Biochemist: Which surface of the ATP-dependent Clp protease adaptor ClpS, from Chloroflexota, does this nanobody cover?

Target: MTMEGGTSQRTTPAEVHETSSGRSDRWAVVLLDDEHHSMNYVIWALLKTIPEMSTADASLVMLEAHNTGKGVVTLCGRDLAMSYRNALRVLQLGCEVETGW

Starting nanobody: EVQLVESGGGLVQTGGSLRLSCTASGSISSFLFMGWYRQVPGTQYELVAGILPDGRILYEDSVKGRFTISRDNAKNTLYLQMNSLKPEDTGMYYCAGFTKPEYRFSWGQGTQVTVSS

Computed backbone of the complex, before any changes:
């Protein structure tokens, strides 16, 4: 998803608690800070990999990673999170998955 | 409910200068990010410059030394001074901000910059 026609909003980690689904929809794909790639490369890689991510979303993830060391890319089920992590690693980005989100 | 309004775009010759302005209004307690993006239609948006909450400034490599981002907190206004403009700087320039208390990323409507050779 491009940023055309929309405002992007992100849920903070403190707002992600108590899931009624019971399935692993609380896995986080986490981007690590990257000193080897330009800001716009990171934004491009996120947009290429994560469906429906807007330029605003990708920008915020990149900036969070740059500012704090880690940026939360998305929350999803375990298998999908591992697939995203692997795809981002193919694009040479540091990326981990985390539970407990 | 945050509104961003850009101005200052126009047509200039290669080597010329422009100063873009972006005035923010609405329910804003602080900016977690403010910055400028640009796009040539049909291409991906490109982050040009940004200001982080701790005051660090980010520039895209191709504009370093030519563009200067700054902010006037009293006027709630973000600026982009664009010097030594090149045809490849042509595009629609958008002001963007990520703000408290809504934690929402807002965009302006854009201002056109055209650099002729």
């Amino acid at each position: 998803m491009t940023m055309e026609g929309g405002t992007s909003q992100r849920t903070t980690p403190a707002e992600v608690h108590e899931t009624s689904s019971g399935r692993s929809d609380r896995w986080a794909v986490v981007l690590l800070d990257d000193e080897h790639h330009s800001m716009n490369y990171v934004i491009w890689a996120l947009l290429k990999t994560i469906p429906e991510m807007s330029t605003a979303d990708a920008s915020l993830v990149m900036l969070e990673a740059h500012n704090t060391g880690k940026g939360v890319v998305t929350l999803c089920g375990r298998d999908l999170a591992m697939s995203y992590r692997n795809a981002l690693r193919v694009l040479q980005l540091g990326c981990e998955v985390e539970t407990g989100w | 409910e945050v509104q961003l309004v850009e101005s200052g775009g126009g047509l200039v010759q290669t080597g010329g200068s422009l100063r873009l302005s972006c005035t923010a209004s609405g329910s804003i307690s602080s900016f977690l990010f403010m910055g400028w993006y640009r796009q040539v239609p049909g291409t991906q948006y490109e982050l040009v410059a940004g200001i982080l909450p701790d005051g660090r400034i980010l520039y895209e490599d191709s504009v370093k030394g030519r563009f200067t981002i700054s902010r006037d907190n009293a006027k709630n206004t973000l600026y982009l001074q664009m010097n030594s403009l090149k045809p490849e700087d042509t595009g629609m320039y958008y002001c963007a901000g990520f703000t408290k208390p809504e934690y929402r990323f807002s965009w302006g409507q854009g201002t056109q910059v055209t650099v002729s050779s």

Structural biologist: It covers a helical face and part of the N-terminal segment. Numbering runs sequentially along each chain, without an antibody scheme. The binder's framework meets target M3, M39, N40, W44, L47, T55 and S59, while its CDR loops reach S8, Q9, M39, A56, L60, L63, H66 and N67. Every structure and outcome here is computed, and none has been measured.

Biochemist: If the binder carried R56M+F98I, would binding get stronger?

Structural biologist: No, it is predicted to weaken. In the parent, our best design so far, CDR2's R56 hydrogen-bonds to target N67 and CDR3's F98 packs against target L60. Methionine cannot donate that bond and isoleucine lacks the ring, so either could matter. The candidate has no reliable pose.

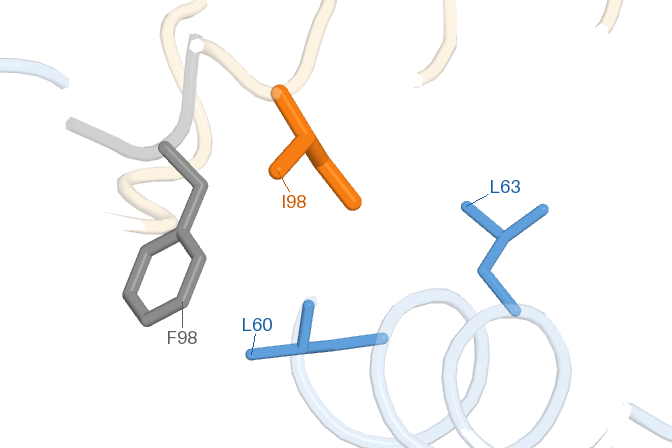
F98I beside target L60 and L63, with the old side chain gray, the new one orange and target residues blue. In every panel, a dashed line is a polar contact in that particular model; only those that persist from model to model count as bonds in the text.

Biochemist: Does R56G+Y59E reduce the binder's hold?

Structural biologist: Yes, the predicted hold is reduced. Glycine removes the side chain reaching target N67, and glutamate puts a charge where CDR2's Y59 grazes hydrophobic target M39. With the placement uncertain, I cannot apportion blame.

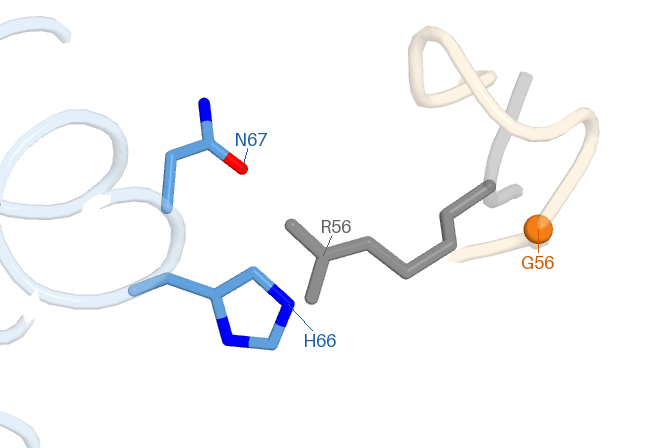
R56G with target H66 and N67.

Biochemist: Does F33Y+R104Y retain, exceed or fall short of the parent's binding?

Structural biologist: It falls short in the prediction. CDR1's F33 rests on target L63, where an added hydroxyl may be unwelcome, and CDR3 loses the arginine that hydrogen-bonds to target Q9. No dependable new contacts emerge.

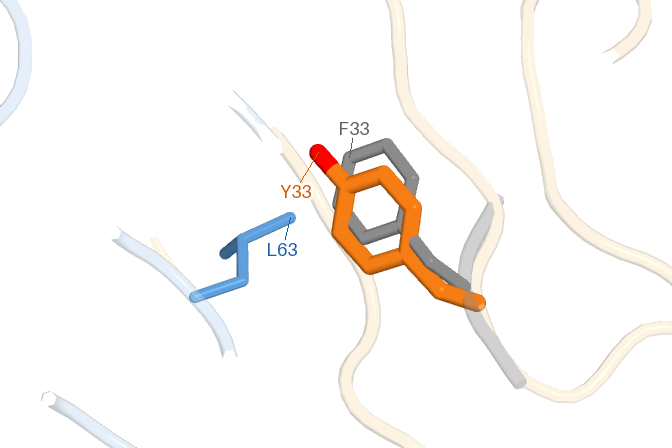
F33Y near target L63, with the candidate laid onto the parent's pose.

Biochemist: True or false: P53S changes binding very little.

Structural biologist: False; predicted binding improves, and this becomes the parent. Neither residue at this CDR2 position keeps a contact with the target, so contacts don't explain the gain. Serine may let the loop relax.

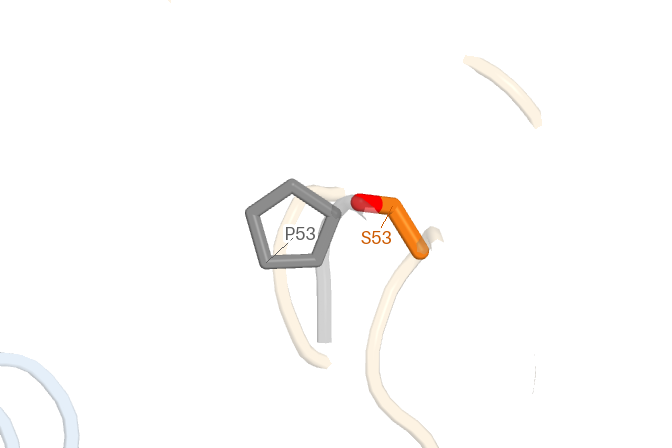
P53S, with no target residue close enough to draw.

Biochemist: Briefly: L58K and binding?

Structural biologist: It is predicted to impair it greatly. CDR2's L58 packs against target M39 and H66, whereas the lysine candidate finds no convincing pose. Putting a charge into that packing is probably costly.

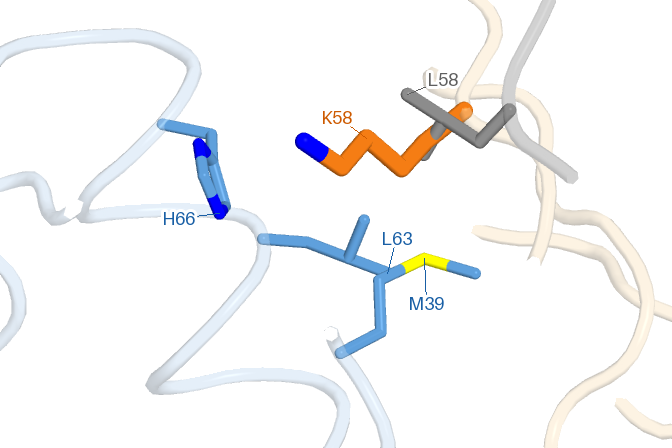
L58K among target M39, L63 and H66.

Biochemist: Would R56P+F98M strengthen binding?

Structural biologist: No, the model has it weakening sharply, with no trustworthy pose. Proline gives up the hydrogen bond to target N67 and constrains the backbone. Flexible methionine replaces a flat ring that, in this parent, lies against both L60 and L63 of the target.

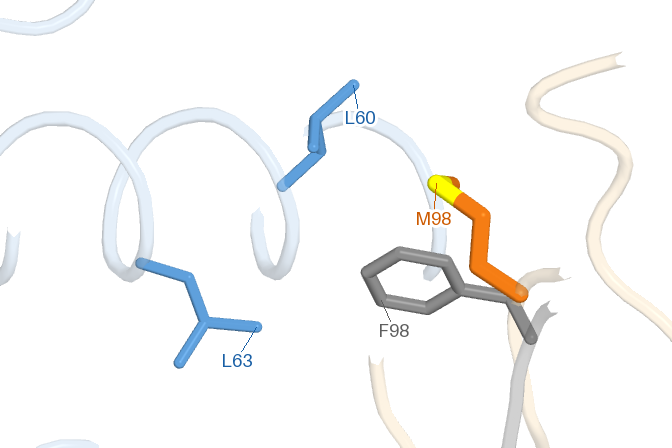
F98M beside target L60 and L63.

Biochemist: Does F33A+F98Y loosen the hold?

Structural biologist: Yes, the computed hold is much reduced. Alanine strips away the ring covering target L63, while tyrosine adds a hydroxyl to the ring on L60 and L63. The pose is unresolved, and this pairing cannot tell us what either does alone.

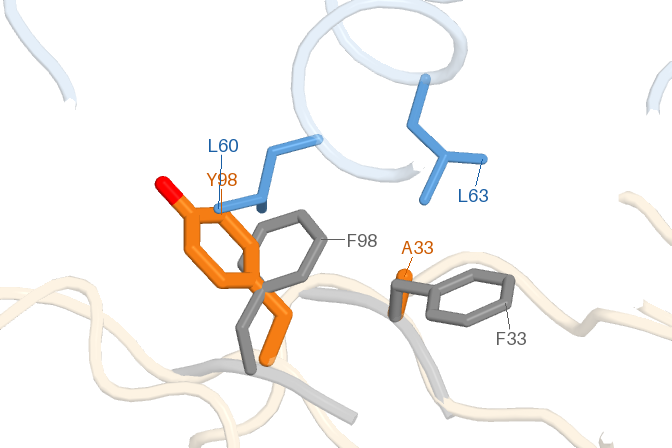
F33A+F98Y near target L60 and L63, with the candidate laid onto the parent's pose.

Biochemist: How does F33L+L52A compare with the parent?

Structural biologist: It is predicted to fall far short. Binder F33 packs on target L63, and CDR2's L52 brushes L63 and H66. Shrinking both may leave that patch poorly covered, though the candidate cannot be placed with confidence.

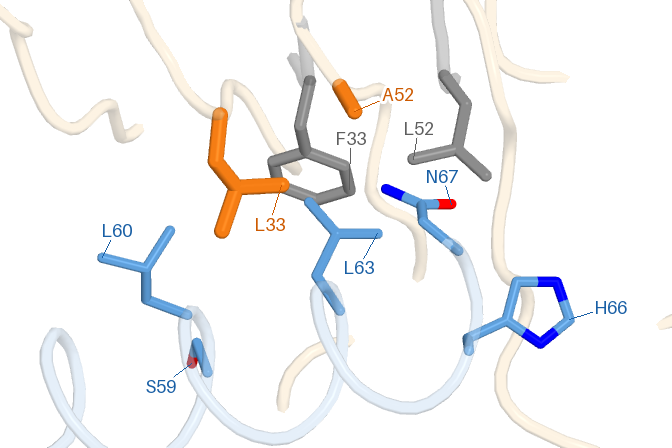
F33L+L52A with target S59, L60, L63, H66 and N67.

Biochemist: True or false: F98L+F105T makes little difference.

Structural biologist: False; modelled binding deteriorates severely. These CDR3 rings share target L60, with F98 also reaching L63 and F105 reaching A56 and S59. Leucine and the small, polar threonine offer less hydrophobic surface, which may be why no clear pose remains.

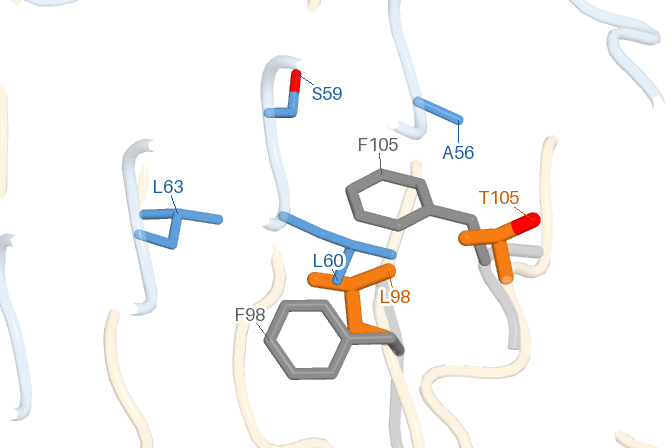
F98L+F105T near target A56, S59, L60 and L63, with the candidate laid onto the parent's pose.

Biochemist: What does Y103G+R104K do to binding?

Structural biologist: It improves it in the prediction, so both replacements carry forward. In this parent, CDR3's Y103 only skims target L60, and R104 no longer has a steady partner. Neither new residue has one, but the pose shifts. A more flexible loop might seat better, though the contacts offer no explanation.

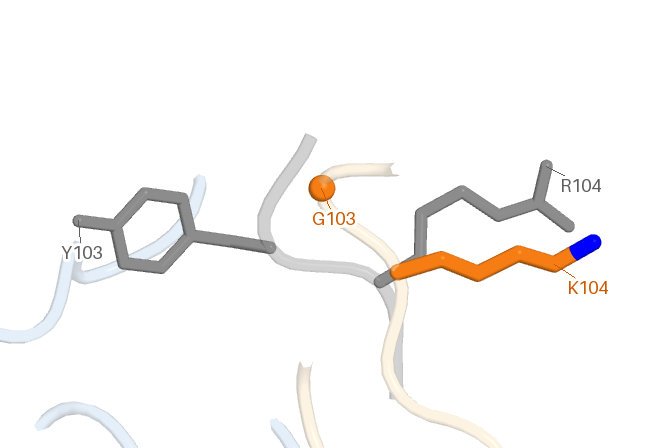
Y103G+R104K, with the old binder laid onto the new pose and no target residue close enough to draw.

Biochemist: With L58I+Y59F, would binding get stronger?

Structural biologist: No, it is expected to weaken greatly, and the pose becomes uncertain. Binder L58 packs on target M39, which Y59 touches lightly. Both replacements are conservative, but isoleucine branches closer to the backbone and phenylalanine drops a hydroxyl, so hydrophobicity alone seems insufficient here.

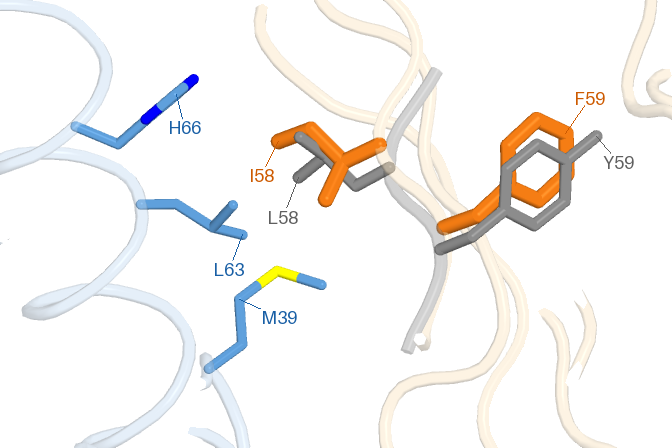
L58I+Y59F with target M39, L63 and H66.

Biochemist: Is the hold reduced by D54S+T99N?

Structural biologist: No, the predicted hold becomes firmer, making this the parent. Neither position, in CDR2 and CDR3 respectively, steadily contacts the target before or after. However, binder R56 trades its hydrogen bond to target N67 for a hydrogen bond and packing with H66. Removing the nearby aspartate may free the arginine, but neither replacement is isolated.

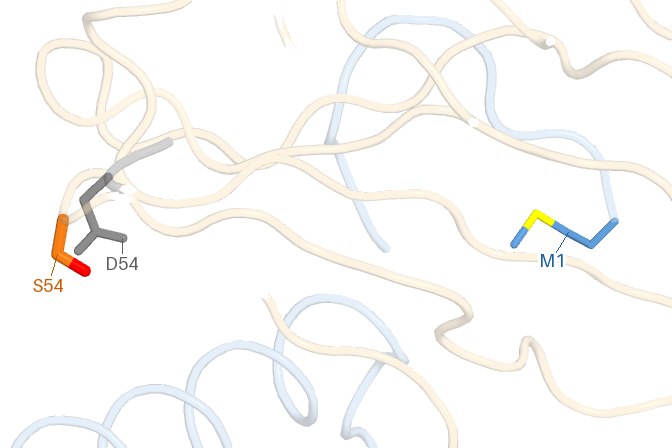
D54S with target M1.

Biochemist: Does L52T match, exceed or fall short of the parent?

Structural biologist: It falls far short in the model. Leucine here packs on target L63. Threonine instead touches and hydrogen-bonds to target N67, and the pose shifts. The new polar contact apparently cannot repay the lost hydrophobic packing.

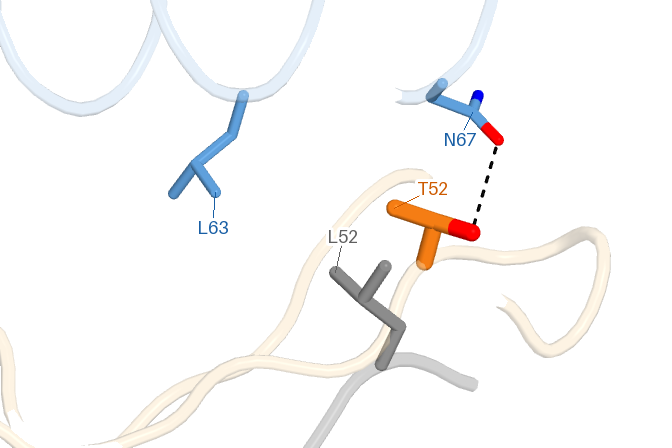
L52T with target L63 and N67.

Biochemist: True or false: F33L+Y59N leaves binding much as it is.

Structural biologist: False; predicted binding deteriorates heavily. The binder loses its ring on target L63 and the ring grazing target M39, and has no credible pose. Every candidate altering F33 has suffered, though always with another replacement alongside.

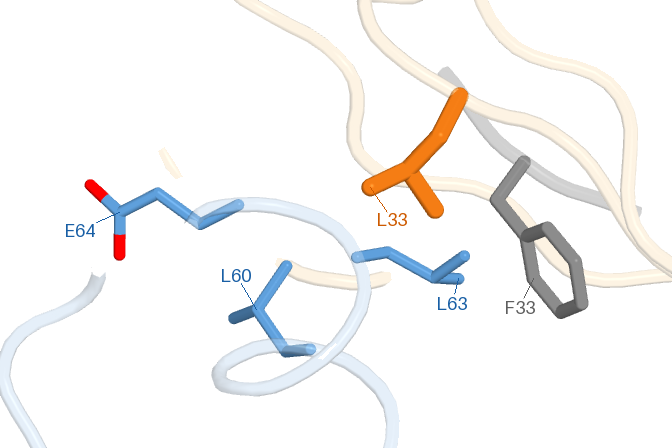
F33L near target L60, L63 and E64.

Biochemist: And the effect of Y59W+F98L?

Structural biologist: A large predicted impairment. Tryptophan adds bulk by target M39, and leucine removes the aromatic face on target L60. Crowding or lost packing could be responsible, but there is no firm pose to judge from.

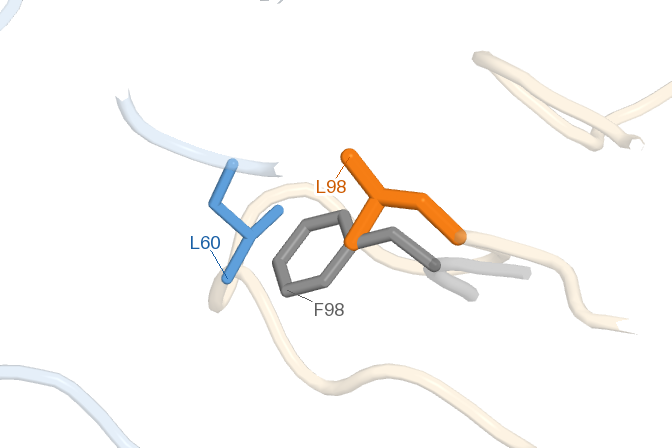
F98L beside target L60.

Biochemist: If the binder carried M34L+F98Y, would it bind more strongly?

Structural biologist: Yes, it is predicted to, and both are kept. CDR1 position 34 makes no steady target contact as either residue. Y98 preserves the packing on target L60 and adds a hydrogen bond to the backbone of target R10. That plausibly helps, though M34L may contribute. It also suggests F33A was the problem in the earlier F98Y pairing, although the parent differed.

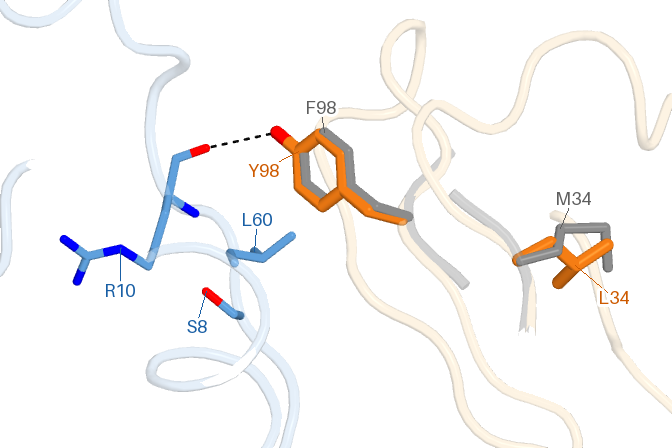
M34L+F98Y with target S8, R10 and L60, the old binder laid onto the new pose.

Biochemist: Which design is best overall?

Structural biologist: That one, carrying M34L+P53S+D54S+F98Y+T99N+Y103G+R104K. Its predicted binding is far better than the starting nanobody's, and its interface is modelled with confidence.

Final nanobody: EVQLVESGGGLVQTGGSLRLSCTASGSISSFLFLGWYRQVPGTQYELVAGILSSGRILYEDSVKGRFTISRDNAKNTLYLQMNSLKPEDTGMYYCAGYNKPEGKFSWGQGTQVTVSS

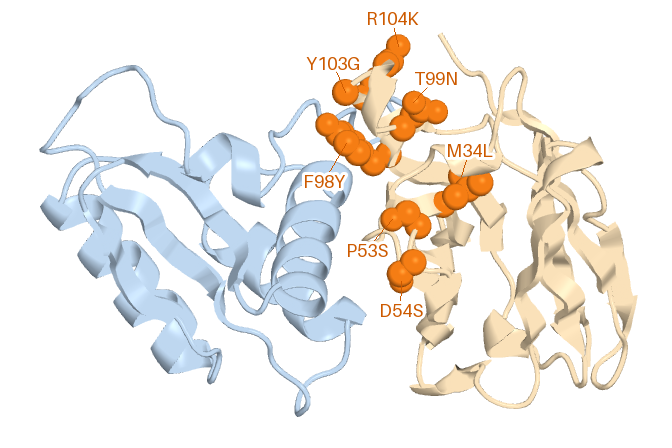
The final complex, with the target pale blue, the binder pale orange and side chains that differ from the start as orange spheres.

Biochemist: So what does this target want from a binder?

Structural biologist: The predictions favor hydrophobic cover over its helices: binder F33 and L52 by target L63, L58 on M39, and aromatic rings at 98 and 105 on L60. Polar contacts border this patch, with binder R56 bonding to target H66, Y98 to the R10 backbone, and F105 to S8, backbone to backbone.

The framework also carries the interface, although these positions are never varied. Binder Y37, Y45 and W107 pack on target T55, and Y45, Y94 and W107 on M3. Binder Q44 meets target W44 and L47, while binder E46 and L47 meet N40. Hydrogen bonds join binder Y37 to target S59 and W107 to the G6 backbone.

The predictions disfavor a charge at binder position 58 and a small polar residue at 52. Replacing F33, R56 or Y59, or losing the ring at 98 or 105, also looks risky, though that evidence comes from paired replacements. The favored changes mostly lie at loop positions with little direct contact, and they leave the hydrophobic core of the interface in place.